Substitutions in a minibinder against a short chain dehydrogenase

The target is a short chain dehydrogenase from Bacillales.

Target sequence: MTSHYGVPLMVKNKKGLVIEITDGVDYQYRGNLYYSLAKVSTIHLAEAMAKDLEQHNITALAVSPGFLRSEAMLDIFGVTEENWREGAKQDPHFIASETPFFVGRAIAALANDPNIHEKTGRALSSWELGREYGFTDMDGRRPDWGKYFEENVLNQN

Starting binder: MIDHIRIYVGELSPEELKELKPAVTEALKLFGRSEPASVSIYYDKKEGKFVIEVIPDDDLRRRQ

Backbone model:
């Protein structure tokens, strides 16, 4: 499964951006061992894609969202976007969630970066990119799932 | 600026996938695209994954 990720059009044009979206929601259900294994697998995938596509001047990288506040997740918690924080009554970590638009803005910021080629082969996250590029979620917040997870899940003794 | 973006989304639920397409579309408008872009969702049989793909319409016609 190390085939080229570029479409013939990208390869012909020697230009394009390939992004693999990884499953950030799985962090909360898998524990520390699976978190570490998923992280290593994502890094390897990003590196493999980049190696396959670099000769064609195509940037390839992986992006992990944080805890996604999708319509399905809102429905599960019985809340709406207007009162979404009440979902934290069922899962306290939901307070650190982000909407799909935060990931969308991360993708757009990457596509607009004139130096994007320097990121090829990297495994990145929506929250790291938010810190780097300065974009916010739709409500003006900058969710940081990685920092929240480290402080409230991994580093709890 | 890169105009041709391919996003593999096979690890997201169908519902998250449907929400991500308009999220990407709106974010790209914030970066001031001067030409229309095709934003589509389809299944890539070779990779076994759903894809969100962004291609400027003029680039599709100029591929030949």
């Amino acid at each position: 499964m190390t085939s080229h990720y570029g479409v013939p059009l990208m390869v012909k044009n020697k230009k394009g951006l390939v992004i693999e979206i990884t499953d950030g929601v799985d962090y909360q259900y898998r524990g520390n061992l699976y978190y570490s294994l998923a992280k290593v697998s994502t890094i390897h995938l990003a590196e493999a894609m980049a190696k396959d596509l670099e000769q064609h001047n195509i940037t390839a990288l992986a992006v992990s969202p944080g805890f996604l506040r999708s319509e399905a997740m809102l429905d599960i918690f019985g809340v709406t976007e207007e009162n979404w924080r009440e979902g934290a009554k069922q899962d306290p970590h939901f307070i650190a969630s982000e909407t799909p638009f935060f990931v969308g803005r991360a993708i757009a910021a990457l596509a607009n970066d004139p130096n994007i080629h320097e990121k090829t082969g990297r495994a990145l996250s929506s929250w790291e990119l938010g810190r780097e590029y300065g974009f916010t979620d739709m409500d003006g917040r900058r969710p940081d799932w990685g920092k929240y997870f480290e402080e409230n899940v991994l580093n709890q003794n | 600026m890169i105009d041709h973006i391919r996003i593999y989304v096979g690890e997201l639920s169908p519902e998250e996938l449907k929400e991500l397409k308009p999220a990407v579309t709106e974010a790209l408008k914030l970066f001031g695209r001067s030409e229309p872009a095709s934003v589509s969702i389809y299944y890539d049989k070779k990779e076994g994954k759903f894809v969100i793909e962004v291609i400027p319409d003029d680039d599709l016609r100029r591929r030949q």

All structures and changes in binding described here are computed predictions, with no measurement to confirm them.

What does D3E do, given that binder Asp3 lies in a loop with no lasting hold on the target? It brings a large predicted gain, and this variant becomes the current lead. Glu3 finds no stable partner either. Binder Met1 now meets target Ala111, and binder Leu30 and Phe31 reach target Arg105, but the contacts do not explain how the longer side chain helps.

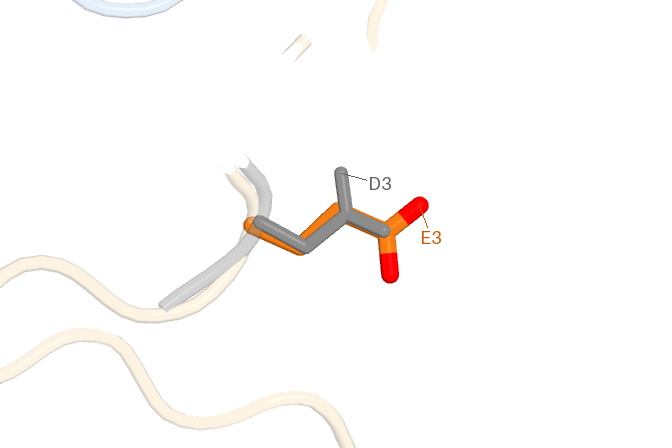
D3E, with the old side chain gray and the new one orange; target residues, blue in other close-ups, are too distant to appear. These views use one predicted model apiece and draw its polar contacts as dashes; the text counts only contacts that most of the models share.

How does A23V fare in the binder's first helix, where Ala23 rests against target Pro100 and Phe101? Predicted affinity falls sharply. Valine keeps both partners, while binder Ile2 loses its backbone hydrogen bond to target Ala111. A branched side chain may be too bulky here.

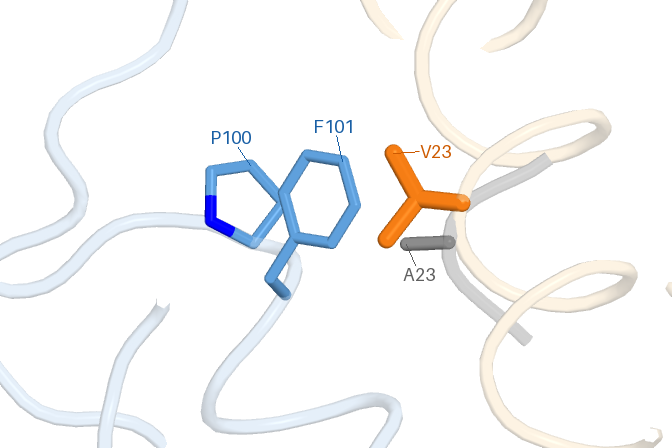
A23V beside target Pro100 and Phe101.

In the binder's first strand, Tyr8 touches target Val18 and Glu20 and makes backbone hydrogen bonds with Ile19 and Ile21. What follows from Y8N? The modelled interaction gets weaker. Asparagine keeps the backbone pairing and adds a hydrogen bond to target Glu20, which apparently cannot replace the ring's lost contact with Val18.

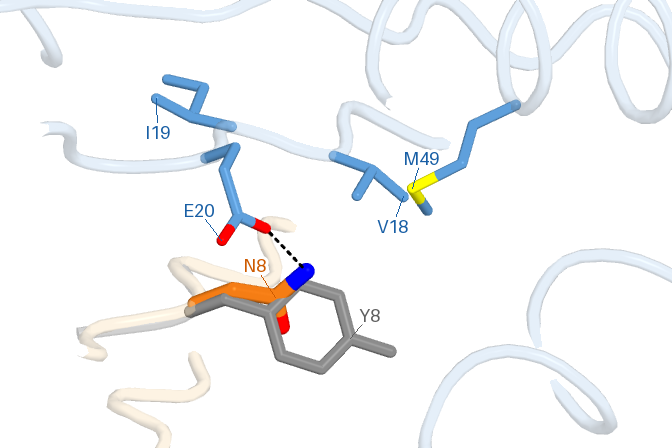
Y8N with target Val18, Ile19 and Glu20.

What about L12F, in a binder loop where leucine leans on target Ile21? The result is a large predicted loss. The ring keeps Ile21 and reaches target Leu68, while binder Glu16 loses Leu68 and binder Glu11 loses target Thr22. In this design, the new contact may come at its neighbours' expense.

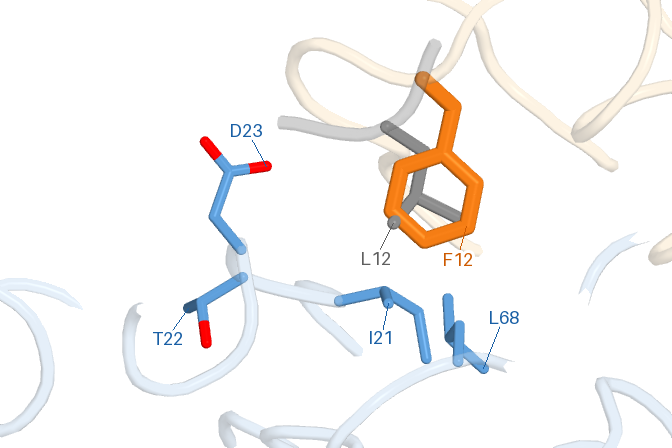
L12F among target Ile21, Thr22, Asp23 and Leu68.

Binder His4, in the first strand, lies against target Gly6, Leu9 and Met10 and pairs with the backbone of Leu17. What does H4E do? It is expected to reduce affinity greatly. Glutamate retains only Met10 and the backbone bond, suggesting that a carboxylate covers this nonpolar patch less well than a ring.

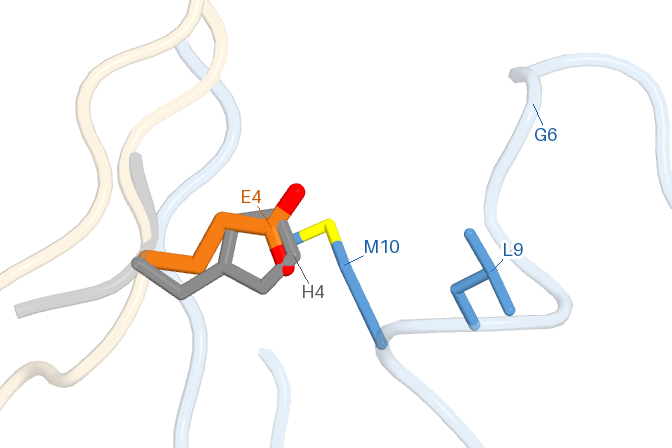
H4E near target Gly6, Leu9 and Met10.

What happens with F31R, where the first helix sets Phe31 against target Arg105, Ala108, Ala109 and Asn112? The calculation disfavors it. Arginine keeps all but Arg105, which binder Leu30 also loses. Repulsion between the positive charges is a plausible cause.

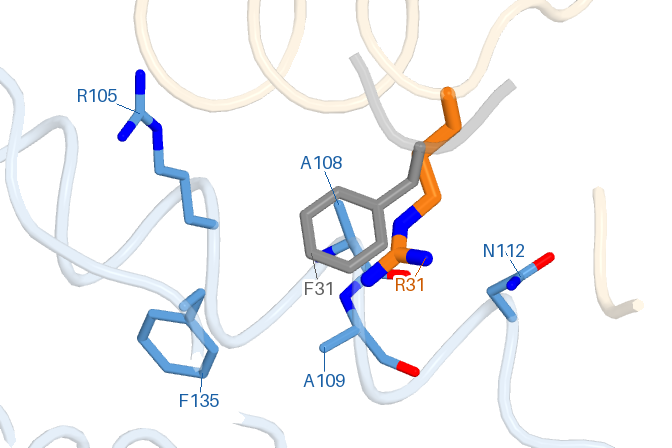
F31R facing target Arg105, Ala108, Ala109 and Asn112.

How do Y8N, E47L and R61Y behave together? Binder Tyr8 covers target Val18 and Glu20, while the binder's loop residue Glu47 and second-helix residue Arg61 have no regular target partners. Predicted affinity falls. Asn8 again trades Val18 for a hydrogen bond to Glu20, and the other two stay unengaged, so Y8N may be enough to explain the loss.

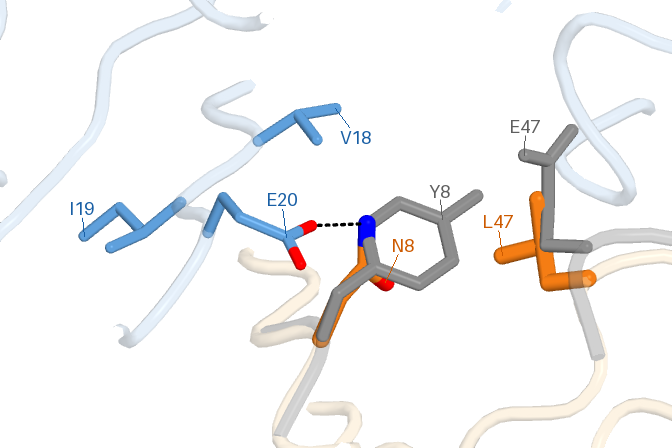
Y8N and E47L, with target Val18, Ile19 and Glu20.

What if H4E, Y8N and E47L are combined, replacing the binder rings beside target Met10 and Val18 along with the unengaged loop glutamate? This variant is strongly disfavored by the calculation. The binder cannot be placed reliably, so its contacts cannot be read, although H4E and Y8N each gave a predicted loss alone.

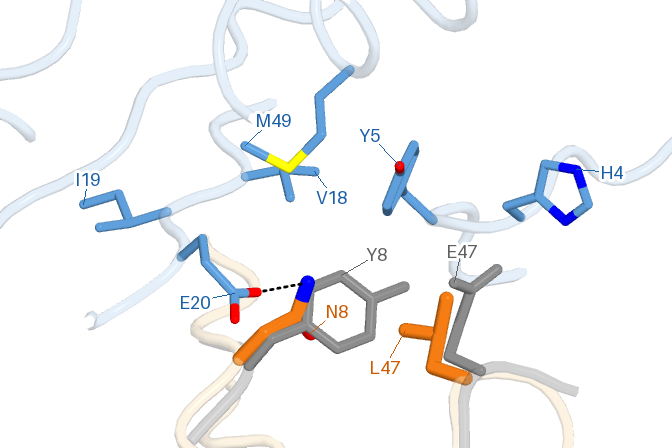
Y8N and E47L, with target residues including Tyr5, Val18 and Glu20.

What does A23F do at the binder alanine facing target Pro100 and Phe101? The modelled interaction gets much weaker. The binder shifts, and the ring meets target Val103 in place of both former partners. Together with the valine result, this suggests room for only a small side chain.

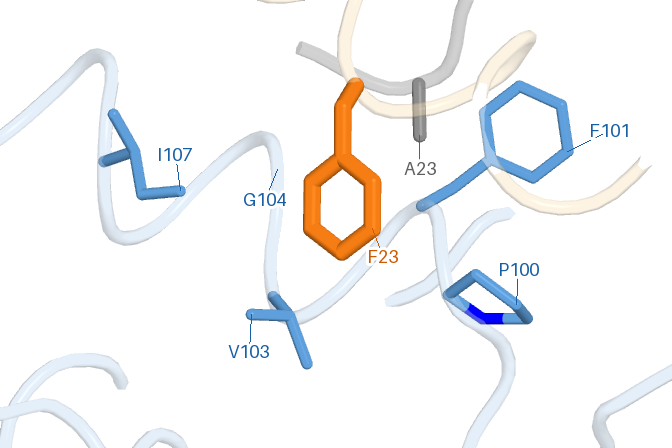
A23F amid target Pro100, Phe101 and Val103.

Does A37G matter, when Ala37 in the binder's second strand makes no sustained contact with the target? It gives a predicted loss. No contacts change to explain this, though flexible glycine may destabilize the strand.

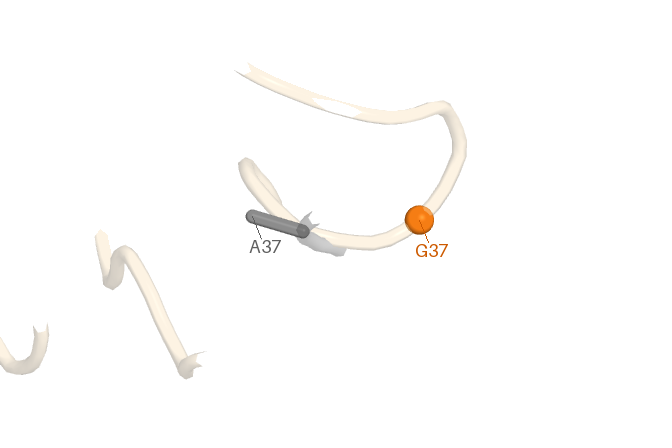
A37G, with the old binder overlaid on the new pose and no target residue near enough to draw.

Binder Leu20, in the first helix, touches target Val103. How does the isomer swap L20I fare? Predicted affinity falls steeply. Isoleucine meets target Pro100 instead, while binder Val9 loses target Ile21 and binder Glu15 loses target Ala72. Branching closer to the backbone probably spoils the fit, even at equal size.

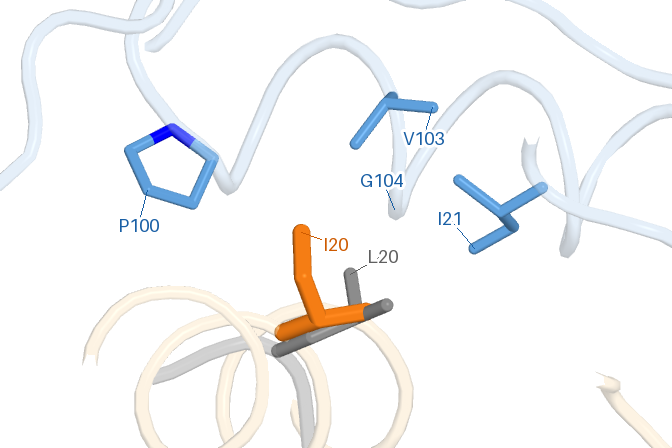
L20I with target Ile21, Pro100, Val103 and Gly104.

What comes of E26D, R33F and K46R together? Binder Glu26, in the first helix, touches target Phe101, while binder loop residues Arg33 and Lys46 lack stable target partners. Predicted affinity rises, and this variant becomes the current lead, carrying all three substitutions forward with D3E. Asp26 keeps Phe101, Arg46 stays unengaged, and Phe33 settles on target Ala111 and Asn112, which binder Met1 gives up. The new aromatic contact is a plausible source of the gain, but no variant isolates it.

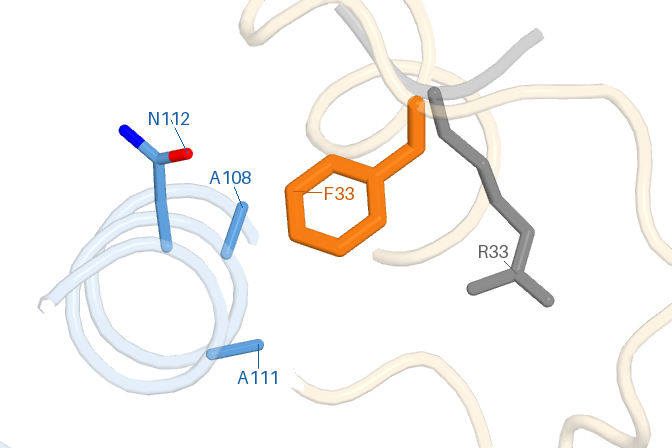
R33F beside target Ala108, Ala111 and Asn112.

What would F31D do to this lead, whose Phe31 still spans target Arg105, Ala108, Ala109 and Asn112? It is expected to reduce affinity sharply. Aspartate forms a salt bridge with Arg105 and keeps Ala108 but loses the other two, and binder Phe33 parts from target Asn112. Since either charge is disfavored here, the ring's broad nonpolar surface is probably what counts.

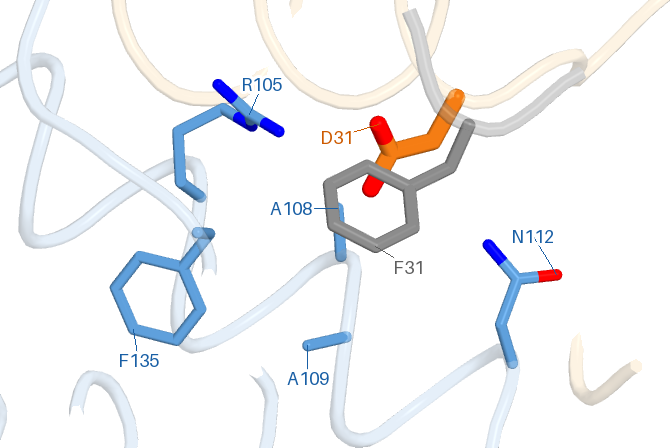
F31D opposite target Arg105, Ala108, Ala109 and Asn112.

How do H4E, L12F and L60K combine? Binder His4 touches target Leu9 and Met10, binder Leu12 touches target Ile21, and Leu60, in the binder's second helix, has no consistent partner. The predicted loss is large. No dependable arrangement of the complex emerges, so contacts cannot show which substitution is responsible.

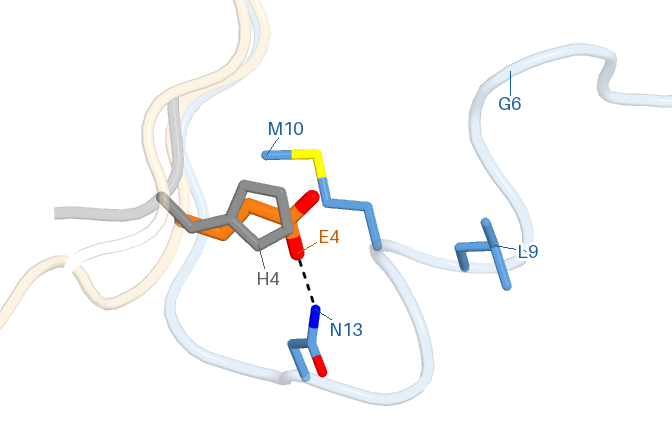
H4E with target Gly6, Leu9, Met10 and Asn13.

And H4E alone in the current lead, replacing the ring against target Leu9 and Met10? The calculation strongly disfavors it. Glutamate adds a backbone hydrogen bond with target Lys15 but again loses Leu9, and binder Ile2 loses its backbone bond to target Ala111. The start of the strand seems to sit less well without histidine.

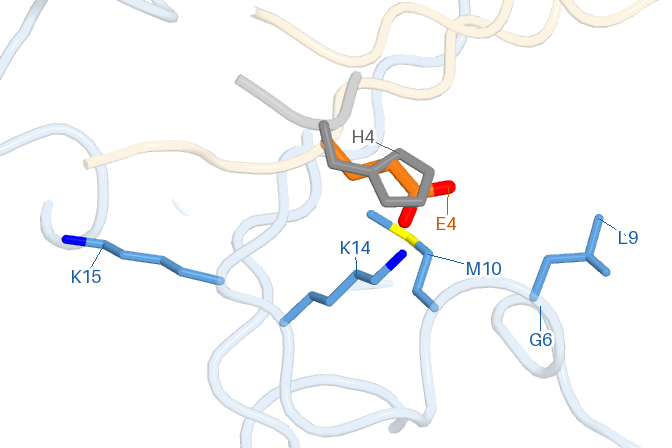
H4E among target Leu9, Met10, Lys14 and Lys15.

What of L12F alone in this lead, at the loop leucine touching target Ile21? Predicted affinity is essentially unchanged, and leucine stays. Phenylalanine again adds target Leu68, this time without costing its neighbours any contacts. Its effect appears to depend on the rest of the binder.

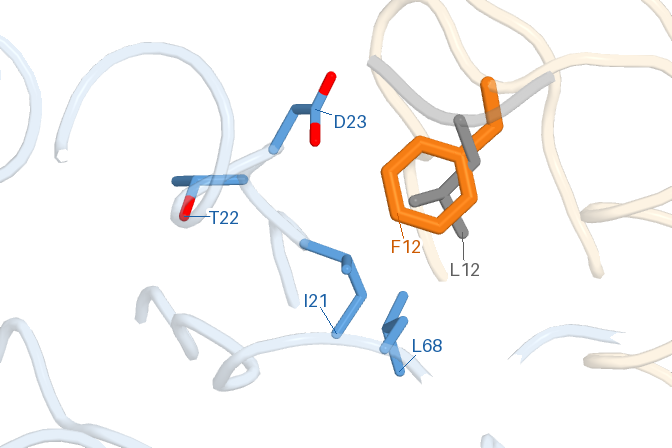
L12F near target Ile21 and Leu68.

What happens when H4E, at the ring touching target Leu9 and Met10, comes with E47L and Q64N, at binder loop positions with no settled target contact? The modelled interaction gets far weaker. Binder Leu47 reaches target Tyr5, and binder Glu4 exchanges target Leu9 for Val11. Binder Ile2 again loses its backbone bond to target Ala111, a pattern that points to H4E as the likely cause.

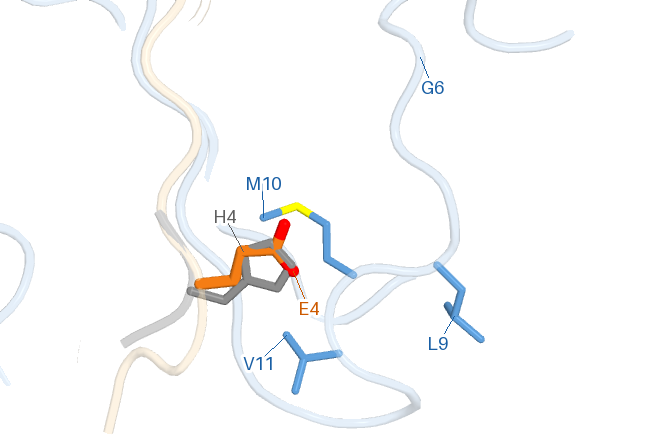
H4E beside target Gly6, Leu9, Met10 and Val11.

The best design overall carries D3E, E26D, R33F and K46R, for a large predicted gain over the start and a confidently modelled interface.

Final binder: MIEHIRIYVGELSPEELKELKPAVTDALKLFGFSEPASVSIYYDKREGKFVIEVIPDDDLRRRQ

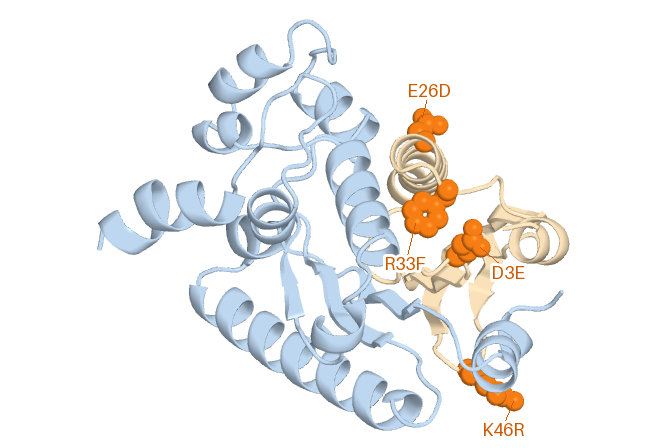
The final complex, with the target pale blue, the binder pale orange and the side chains that differ from the start as orange spheres.

What, then, does this target want? The predictions favor a binder strand whose backbone pairs with target Leu17, Ile19 and Ile21. Along it they prefer rings to the polar replacements tried: binder His4 against target Leu9 and Met10, and binder Tyr8 against target Val18.

They also favor a closely fitted helix, with binder Leu20 on target Val103, a small Ala23 against target Pro100 and Phe101, and an aromatic Phe31 across target Arg105 to Asn112. Glutamate is preferred to aspartate at binder position 3, for unclear reasons, and phenylalanine at 33 is supported only as part of a group.

The calculations argue against an acid at binder position 4, asparagine at 8, branching near the backbone at 20, bulk at 23, charge at 31 and glycine at 37, while phenylalanine at 12 is neutral at best. In these models, a new hydrogen bond or salt bridge does not repay the loss of a well-seated ring.